The target is a DUF4224 domain-containing protein from Xanthomonadaceae, or possibly one domain of it. Its site combines a helical surface with neighboring loops.

Target sequence: MSGEVLTFEDLRRLCAPIGPSPRTATVVRWANDQGIRYKYDGRGGIWTTLDALNAALGLQQHNDIEMDTEQELM

Starting minibinder, 74 residues: SRRERLKREIADLADFLTNLSHIISGATRYRNSLARTGGASPAELADMKEDIKDQIALYYETVARFKAKEAALQ

Backbone model:
Amino acid sequence: MSGEVLTFEDLRRLCAPIGPSPRTATVVRWANDQGIRYKYDGRGGIWTTLDALNAALGLQQHNDIEMDTEQELM
Amino acid sequence: SRRERLKREIADLADFLTNLSHIISGATRYRNSLARTGGASPAELADMKEDIKDQIALYYETVARFKAKEAALQ
Repeated sequence: MSGEVLTFEDLRRLCAPIGPSPRTATVVRWANDQGIRYKYDGRGGIWTTLDALNAALGLQQHNDIEMDTEQELM
Repeated sequence: SRRERLKREIADLADFLTNLSHIISGATRYRNSLARTGGASPAELADMKEDIKDQIALYYETVARFKAKEAALQ
């Protein structure tokens, strides 16, 4: 479930769902501004997971079960 | 506090600069690989070059923002 991968093309579509496909700088700036955590794909793009997207949306609250609330962010 | 917010913003910009450097490096290597192997047309290579130029412009814009925030902290 949390292993769903969003590729760079997926992120391009989320960044600009209609109209021309945005350039890399636009997508990366957008992802950064949205607080989406991502990894490099090795070809000049990025990828992320559905969990990271949901976390950026505030849909998956940081939960004490995974760690301790206060130590998870330094 | 304004000082702590500035420090956090500076750290975030530093992280973004690191991310951008990896993305630019990956894109450059990938484009070079395609050029050497004949995996992309001249038009595609030119488009990739323009895309990388946009990424570099964003990088230097971000450097300027980083330096401005450092100056404000001092």

The target's helix presents Thr24, Ala25, Val28, Arg29 and Asn32, while its loops supply Arg23, Tyr38, Tyr40 and Gly42 through Ile46. Structures and outcomes alike are computed predictions, and no binding has been measured. Each round alters the template, meaning the best design so far. Residues below are the binder's unless assigned to the target.

Round 1. His22 in helix 1 rests against target Tyr40. Asp51 in helix 2 forms a salt bridge with target Arg23 and hydrogen-bonds to target Thr24. Is His22 to Phe with Asp51 to Glu an upgrade?

Prediction: No, a downgrade. The variant cannot be placed reliably, and neither substitution can be blamed alone.

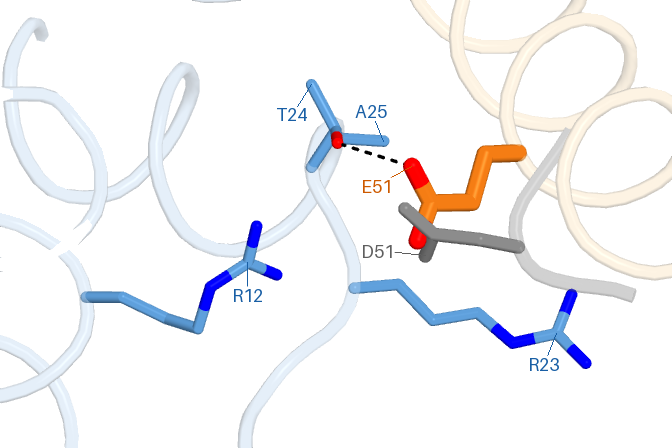
Asp51 to Glu near target Arg23 and Thr24, with the old side chain gray, the new one orange and target residues blue. These views use one predicted model apiece and draw its polar contacts as dashes; the description keeps to bonds found in a majority of the models.

Round 2. Asn19 in helix 1 touches and hydrogen-bonds to target Tyr38 and Tyr40. Is binding enhanced by the Asn19 to Asp variant?

Prediction: Yes, greatly enhanced, and this becomes the template. Asp19 keeps the same partners, and its carboxylate may accept stronger hydrogen bonds. Elsewhere, Phe16 reaches target Arg29, while some contacts with target Arg23 disappear, including the Asp54 salt bridge.

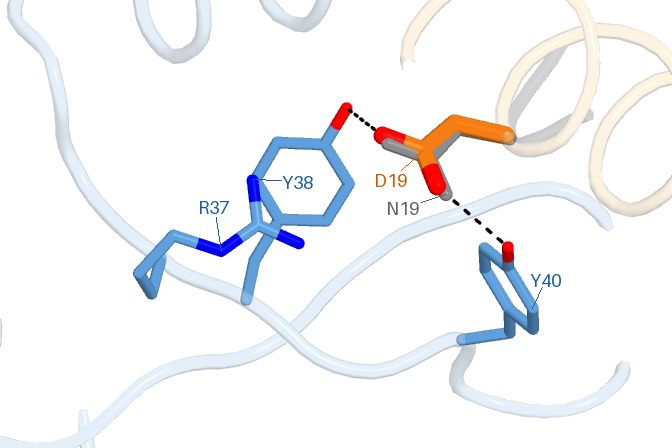
Asn19 to Asp beside target Tyr38 and Tyr40.

Round 3. Asp54 in helix 2 now only grazes target Arg23 and Ala25. Is binding preserved in the Asp54 to His variant?

Prediction: No, it is sharply reduced, with no dependable placement. Negative charge near target Arg23 may matter even without a salt bridge.

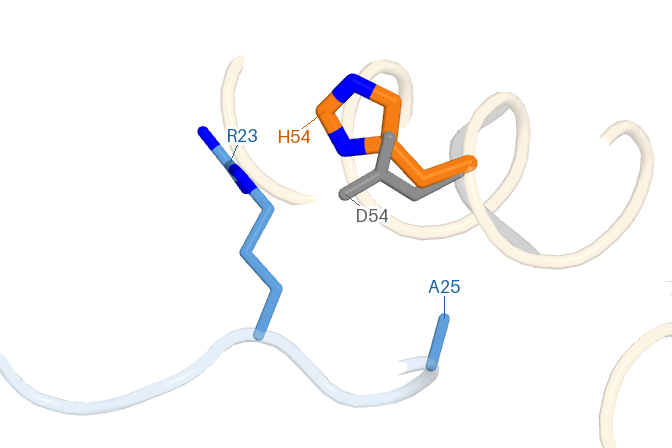
Asp54 to His, overlaid on the template's pose, near target Arg23 and Ala25.

Round 4. Ala27 in helix 1 brushes target Arg43 and Gly44. Is Ala27 to Trp an upgrade?

Prediction: No, a large downgrade. No convincing complex emerges, perhaps because the indole cannot fit against the loop.

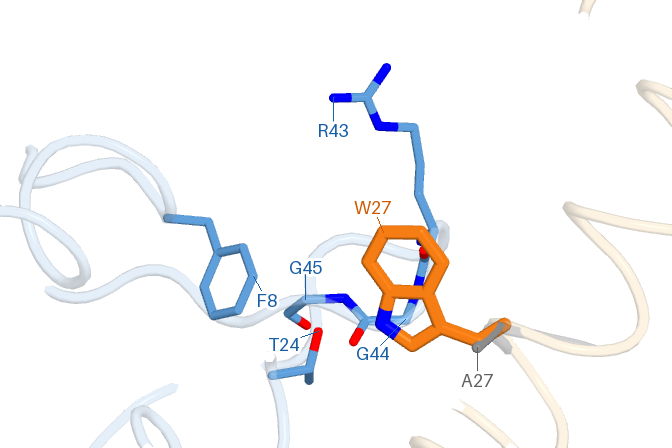
Ala27 to Trp, overlaid on the template's pose, near target Arg43 and Gly44.

Round 5. Ala27 still borders that loop, and Arg65 in helix 2 lies near the similarly charged target Arg29. Is binding enhanced by Ala27 to Gly with Arg65 to Lys?

Prediction: Yes, enhanced, and both are carried forward. Their contacts are unchanged, though Asp51 regains packing against target Arg23 and Phe16 leaves target Arg29. The contacts do not explain the gain or show which substitution supplies it.

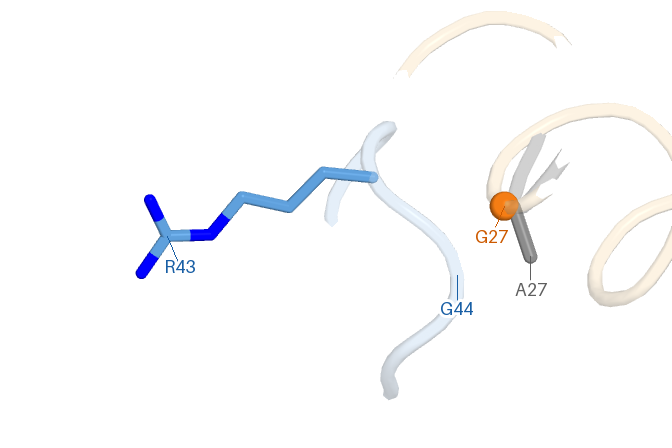
Ala27 to Gly beside target Arg43 and Gly44.

Round 6. Glu61 in helix 2 forms a salt bridge with target Arg29. Is binding preserved in the Glu61 to Ala variant?

Prediction: No, it is greatly reduced. Alanine makes no lasting contact, and the return of Phe16 to target Arg29 apparently cannot replace the charge pair.

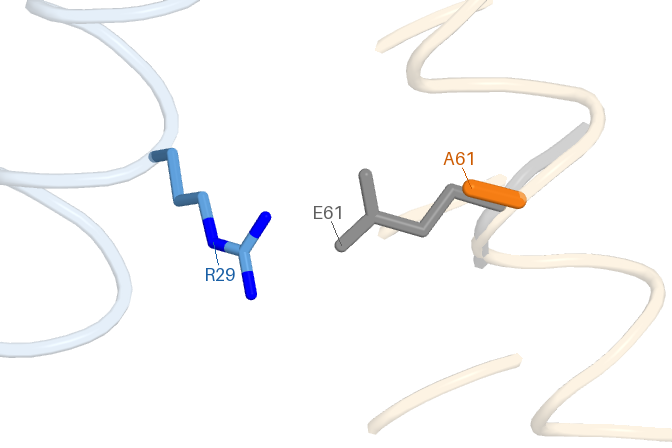
Glu61 to Ala beside target Arg29.

Round 7. Asp19 hydrogen-bonds to target Tyr38 and Tyr40. Is Asp19 to Met an upgrade?

Prediction: No, a downgrade. Methionine lies against target Tyr38, Lys39 and Tyr40, and Tyr30 gains a hydrogen bond to target Arg43. Losing the bonds to the tyrosines probably outweighs these additions.

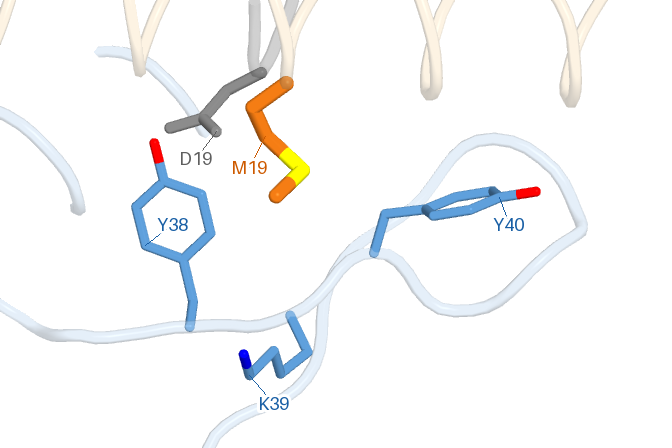
Asp19 to Met beside target Tyr38, Lys39 and Tyr40.

Round 8. In helix 1, Phe16 contacts target Val28 and Asn32, and His22 contacts target Tyr40. Is binding enhanced by Phe16 to Val with His22 to Ile?

Prediction: No, severely diminished, and the binder's position is uncertain. Branched side chains may fill the space poorly compared with rings, but the two effects cannot be separated.

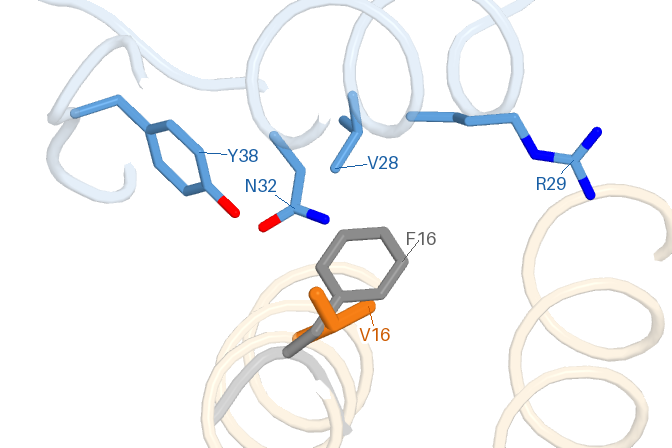
Phe16 to Val, overlaid on the template's pose, near target Val28 and Asn32.

Round 9. Leu58 in helix 2 nestles against target Ala25 and Arg29. Is binding preserved in the Leu58 to Ile variant?

Prediction: No, it is much reduced. Isoleucine touches only target Ala25, and losses elsewhere include the Asp51 salt bridge. Branching nearer the backbone may disturb how the helix sits.

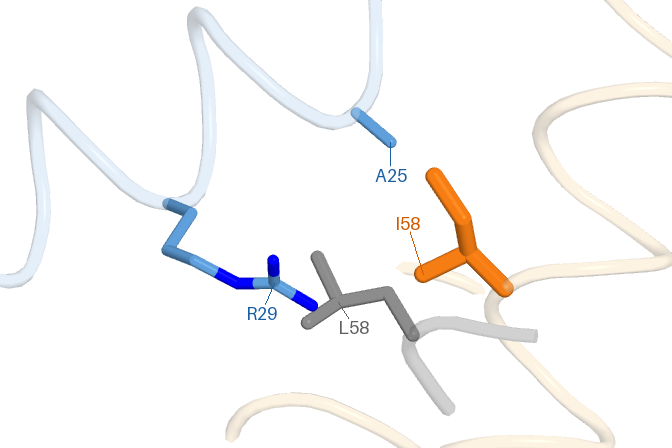
Leu58 to Ile beside target Ala25 and Arg29.

Round 10. Gln55 in helix 2 lies against target Thr24 and Ala25. Is Gln55 to Leu an upgrade?

Prediction: Yes, an upgrade, and it joins the template. Leucine keeps both contacts and adds target Val28, suggesting that this patch prefers a nonpolar partner. Asp47 recovers a backbone hydrogen bond with target Arg23, while Asp51 loses some contacts.

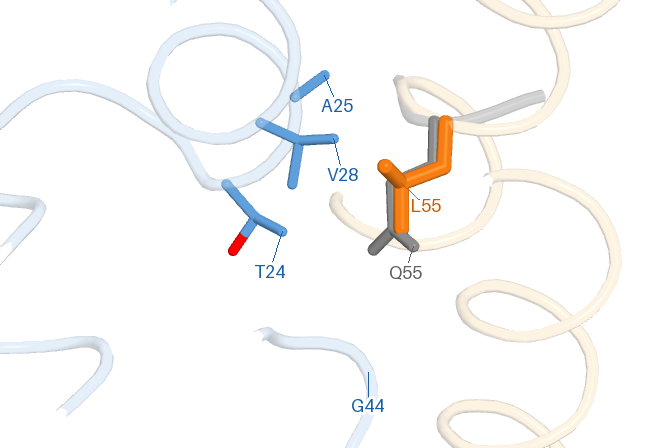
Gln55 to Leu near target Thr24, Ala25 and Val28, with the old binder overlaid on the new pose.

Round 11. Asp19 remains hydrogen-bonded to target Tyr38 and Tyr40. Is binding enhanced by the Asp19 to Leu variant?

Prediction: No, greatly diminished. Leucine touches both tyrosines and target Ile46 but cannot hydrogen-bond, the likely cost. His22 also loses a hydrogen bond to target Tyr40, and Leu55 leaves target Val28.

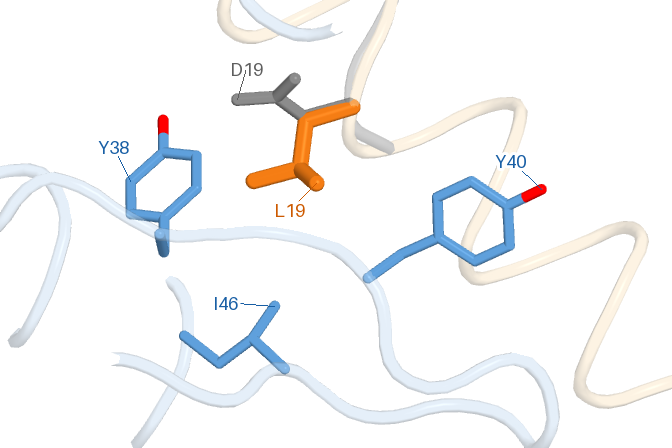
Asp19 to Leu near target Tyr38, Tyr40 and Ile46, with the old binder overlaid on the new pose.

Round 12. Asp19 holds the target's tyrosines, while Asp51 engages target Arg23 and Thr24. Is binding preserved with Asp19 to Ile and Asp51 to Pro?

Prediction: No, it is sharply reduced, with no trustworthy arrangement. Both carboxylates are gone and proline may distort helix 2, so either substitution could be responsible.

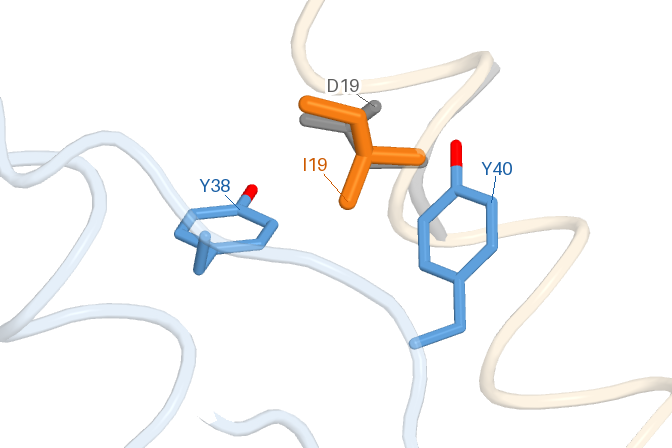
Asp19 to Ile, overlaid on the template's pose, near target Tyr38 and Tyr40.

Round 13. Leu58 contacts target Ala25 and Arg29. Is Leu58 to Gln an upgrade?

Prediction: No, a downgrade. Glutamine still touches target Arg29 and hydrogen-bonds to the backbone of target Ala25, but Leu55 loses target Val28. Together with the isoleucine result, this suggests that both shape and nonpolar character matter here.

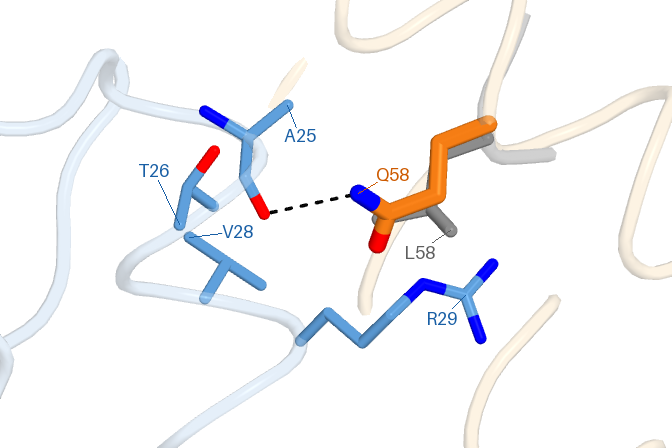
Leu58 to Gln beside target Ala25 and Arg29.

Round 14. Arg2 in helix 1 has no consistent partner, and Glu50 in helix 2 skims target Arg23. Is binding enhanced by Arg2 to Gly with Glu50 to Arg?

Prediction: No, essentially unaltered, so the template stays. Gly2 remains unengaged. Arg50 brings positive charge near target Arg23, perhaps tolerated because it lies at the interface's edge.

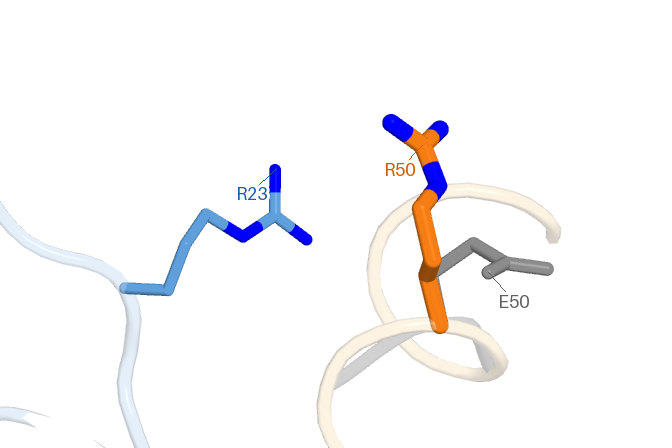
Glu50 to Arg beside target Arg23.

Round 15. Arg2 has no steady hold on the target. Is binding preserved in the Arg2 to Met variant?

Prediction: Yes, essentially preserved, though the substitution is not kept. Methionine also finds no partner, which likely explains the indifference.

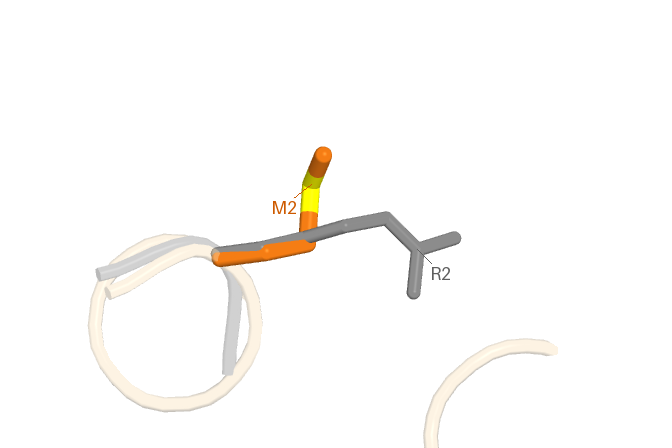
Arg2 to Met, with the old binder overlaid on the new pose and no target residue near enough to draw.

Round 16. Gly27 lightly touches target Arg43 and Gly44. Is Gly27 to Gln an upgrade?

Prediction: No, a large downgrade. Glutamine contacts target Gly44 and hydrogen-bonds to its backbone, yet Leu55 loses target Val28. As with tryptophan, bulk here may prevent a close fit.

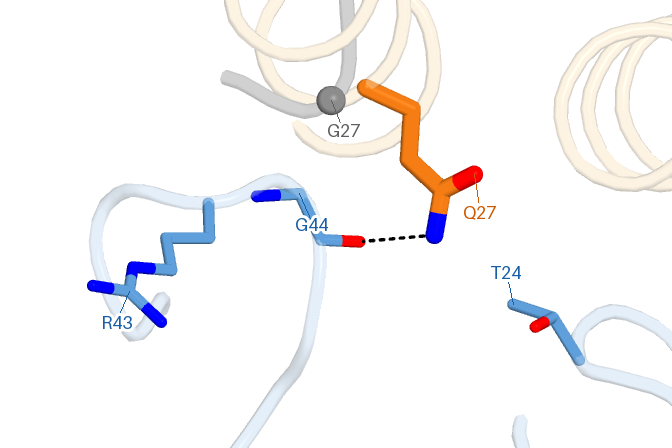
Gly27 to Gln beside target Arg43 and Gly44.

Round 17. Glu4 in helix 1 makes no stable contact, whereas Asp19 bonds to target Tyr38 and Tyr40. Is binding enhanced by Glu4 to Ser with Asp19 to Val?

Prediction: No, strongly diminished. Ser4 stays unengaged, and Val19 touches the tyrosines without hydrogen bonds. The methionine and leucine results make position 19 the likelier cause, although this round does not isolate it.

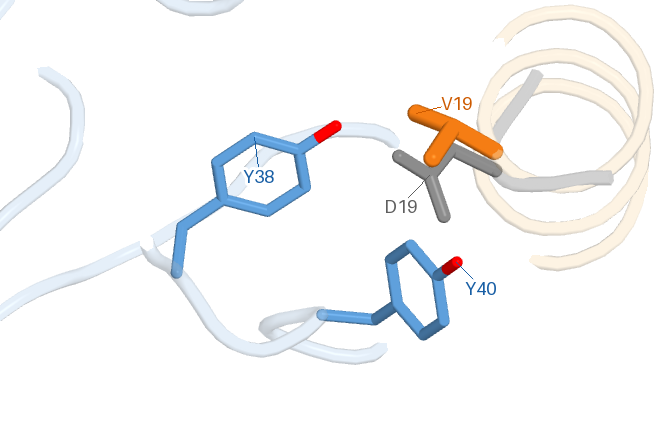
Asp19 to Val beside target Tyr38 and Tyr40.

Round 18. Arg2 still lacks a regular partner. Is binding preserved in the Arg2 to Leu variant?

Prediction: Yes, essentially preserved, and the template is unchanged. Leucine forms no persistent contact, consistent with a position outside the interface.

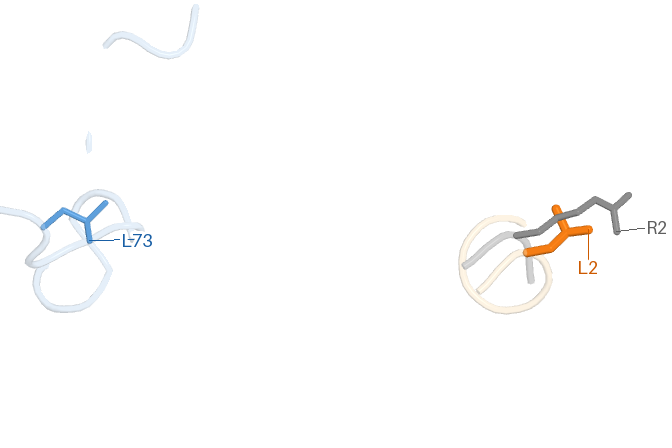
Arg2 to Leu with target Leu73.

Round 19. Tyr30 in helix 1 leans on target Arg43. Is Tyr30 to Arg an upgrade?

Prediction: No, a large downgrade. Arg30 keeps the contact but puts like charges together, probably causing repulsion. Ile23 loses target Tyr40, and Leu55 loses target Val28.

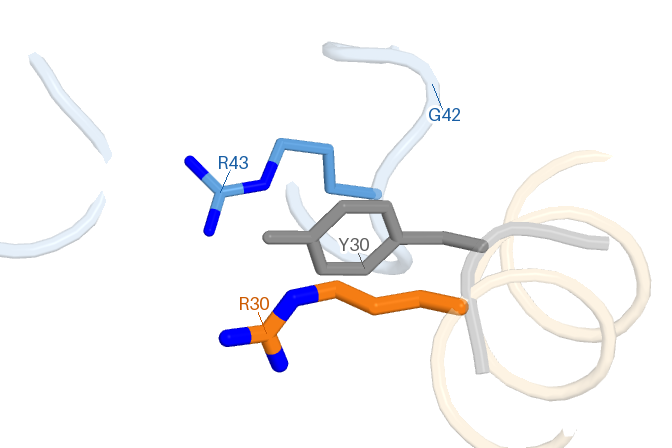
Tyr30 to Arg beside target Gly42 and Arg43.

The best design is the template from round 10, predicted to be far better than the start. It carries Asn19 to Asp, Ala27 to Gly, Gln55 to Leu and Arg65 to Lys.

Final sequence: SRRERLKREIADLADFLTDLSHIISGGTRYRNSLARTGGASPAELADMKEDIKDLIALYYETVAKFKAKEAALQ

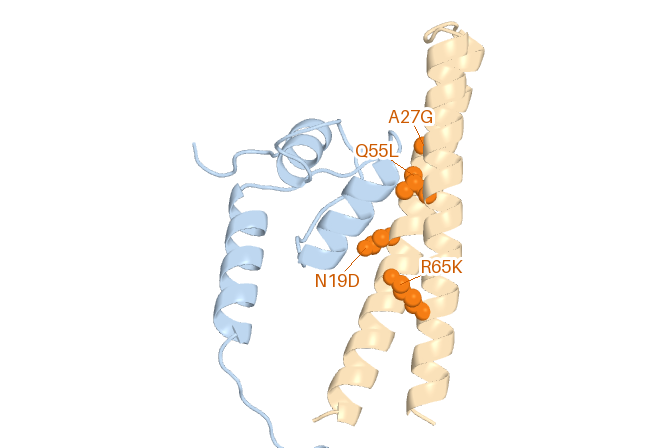
The final complex, with the target pale blue, the binder pale orange and side chains that differ from the start as orange spheres.

On helix 1, the predictions favor aspartate at 19 to hydrogen-bond with target Tyr38 and Tyr40, a very small residue at 27 beside the target's loop, and tyrosine over arginine at 30. Phe16, His22 and Ile23 supply further modelled packing, though none is tested alone. On helix 2, they favor leucines at 55 and 58 around target Ala25, and acidic residues near the target's arginines: Glu61 for target Arg29 and Asp54 near target Arg23. Asp47 and Asp51 also pair with target Arg23, but their individual worth is not isolated.

The predictions disfavor nonpolar replacements at 19, bulk at 27, positive charge at 30, isoleucine or glutamine at 58, and loss of the acids at 54 or 61. They also caution against judging a substitution by a new hydrogen bond alone, since it can come at the expense of packing elsewhere.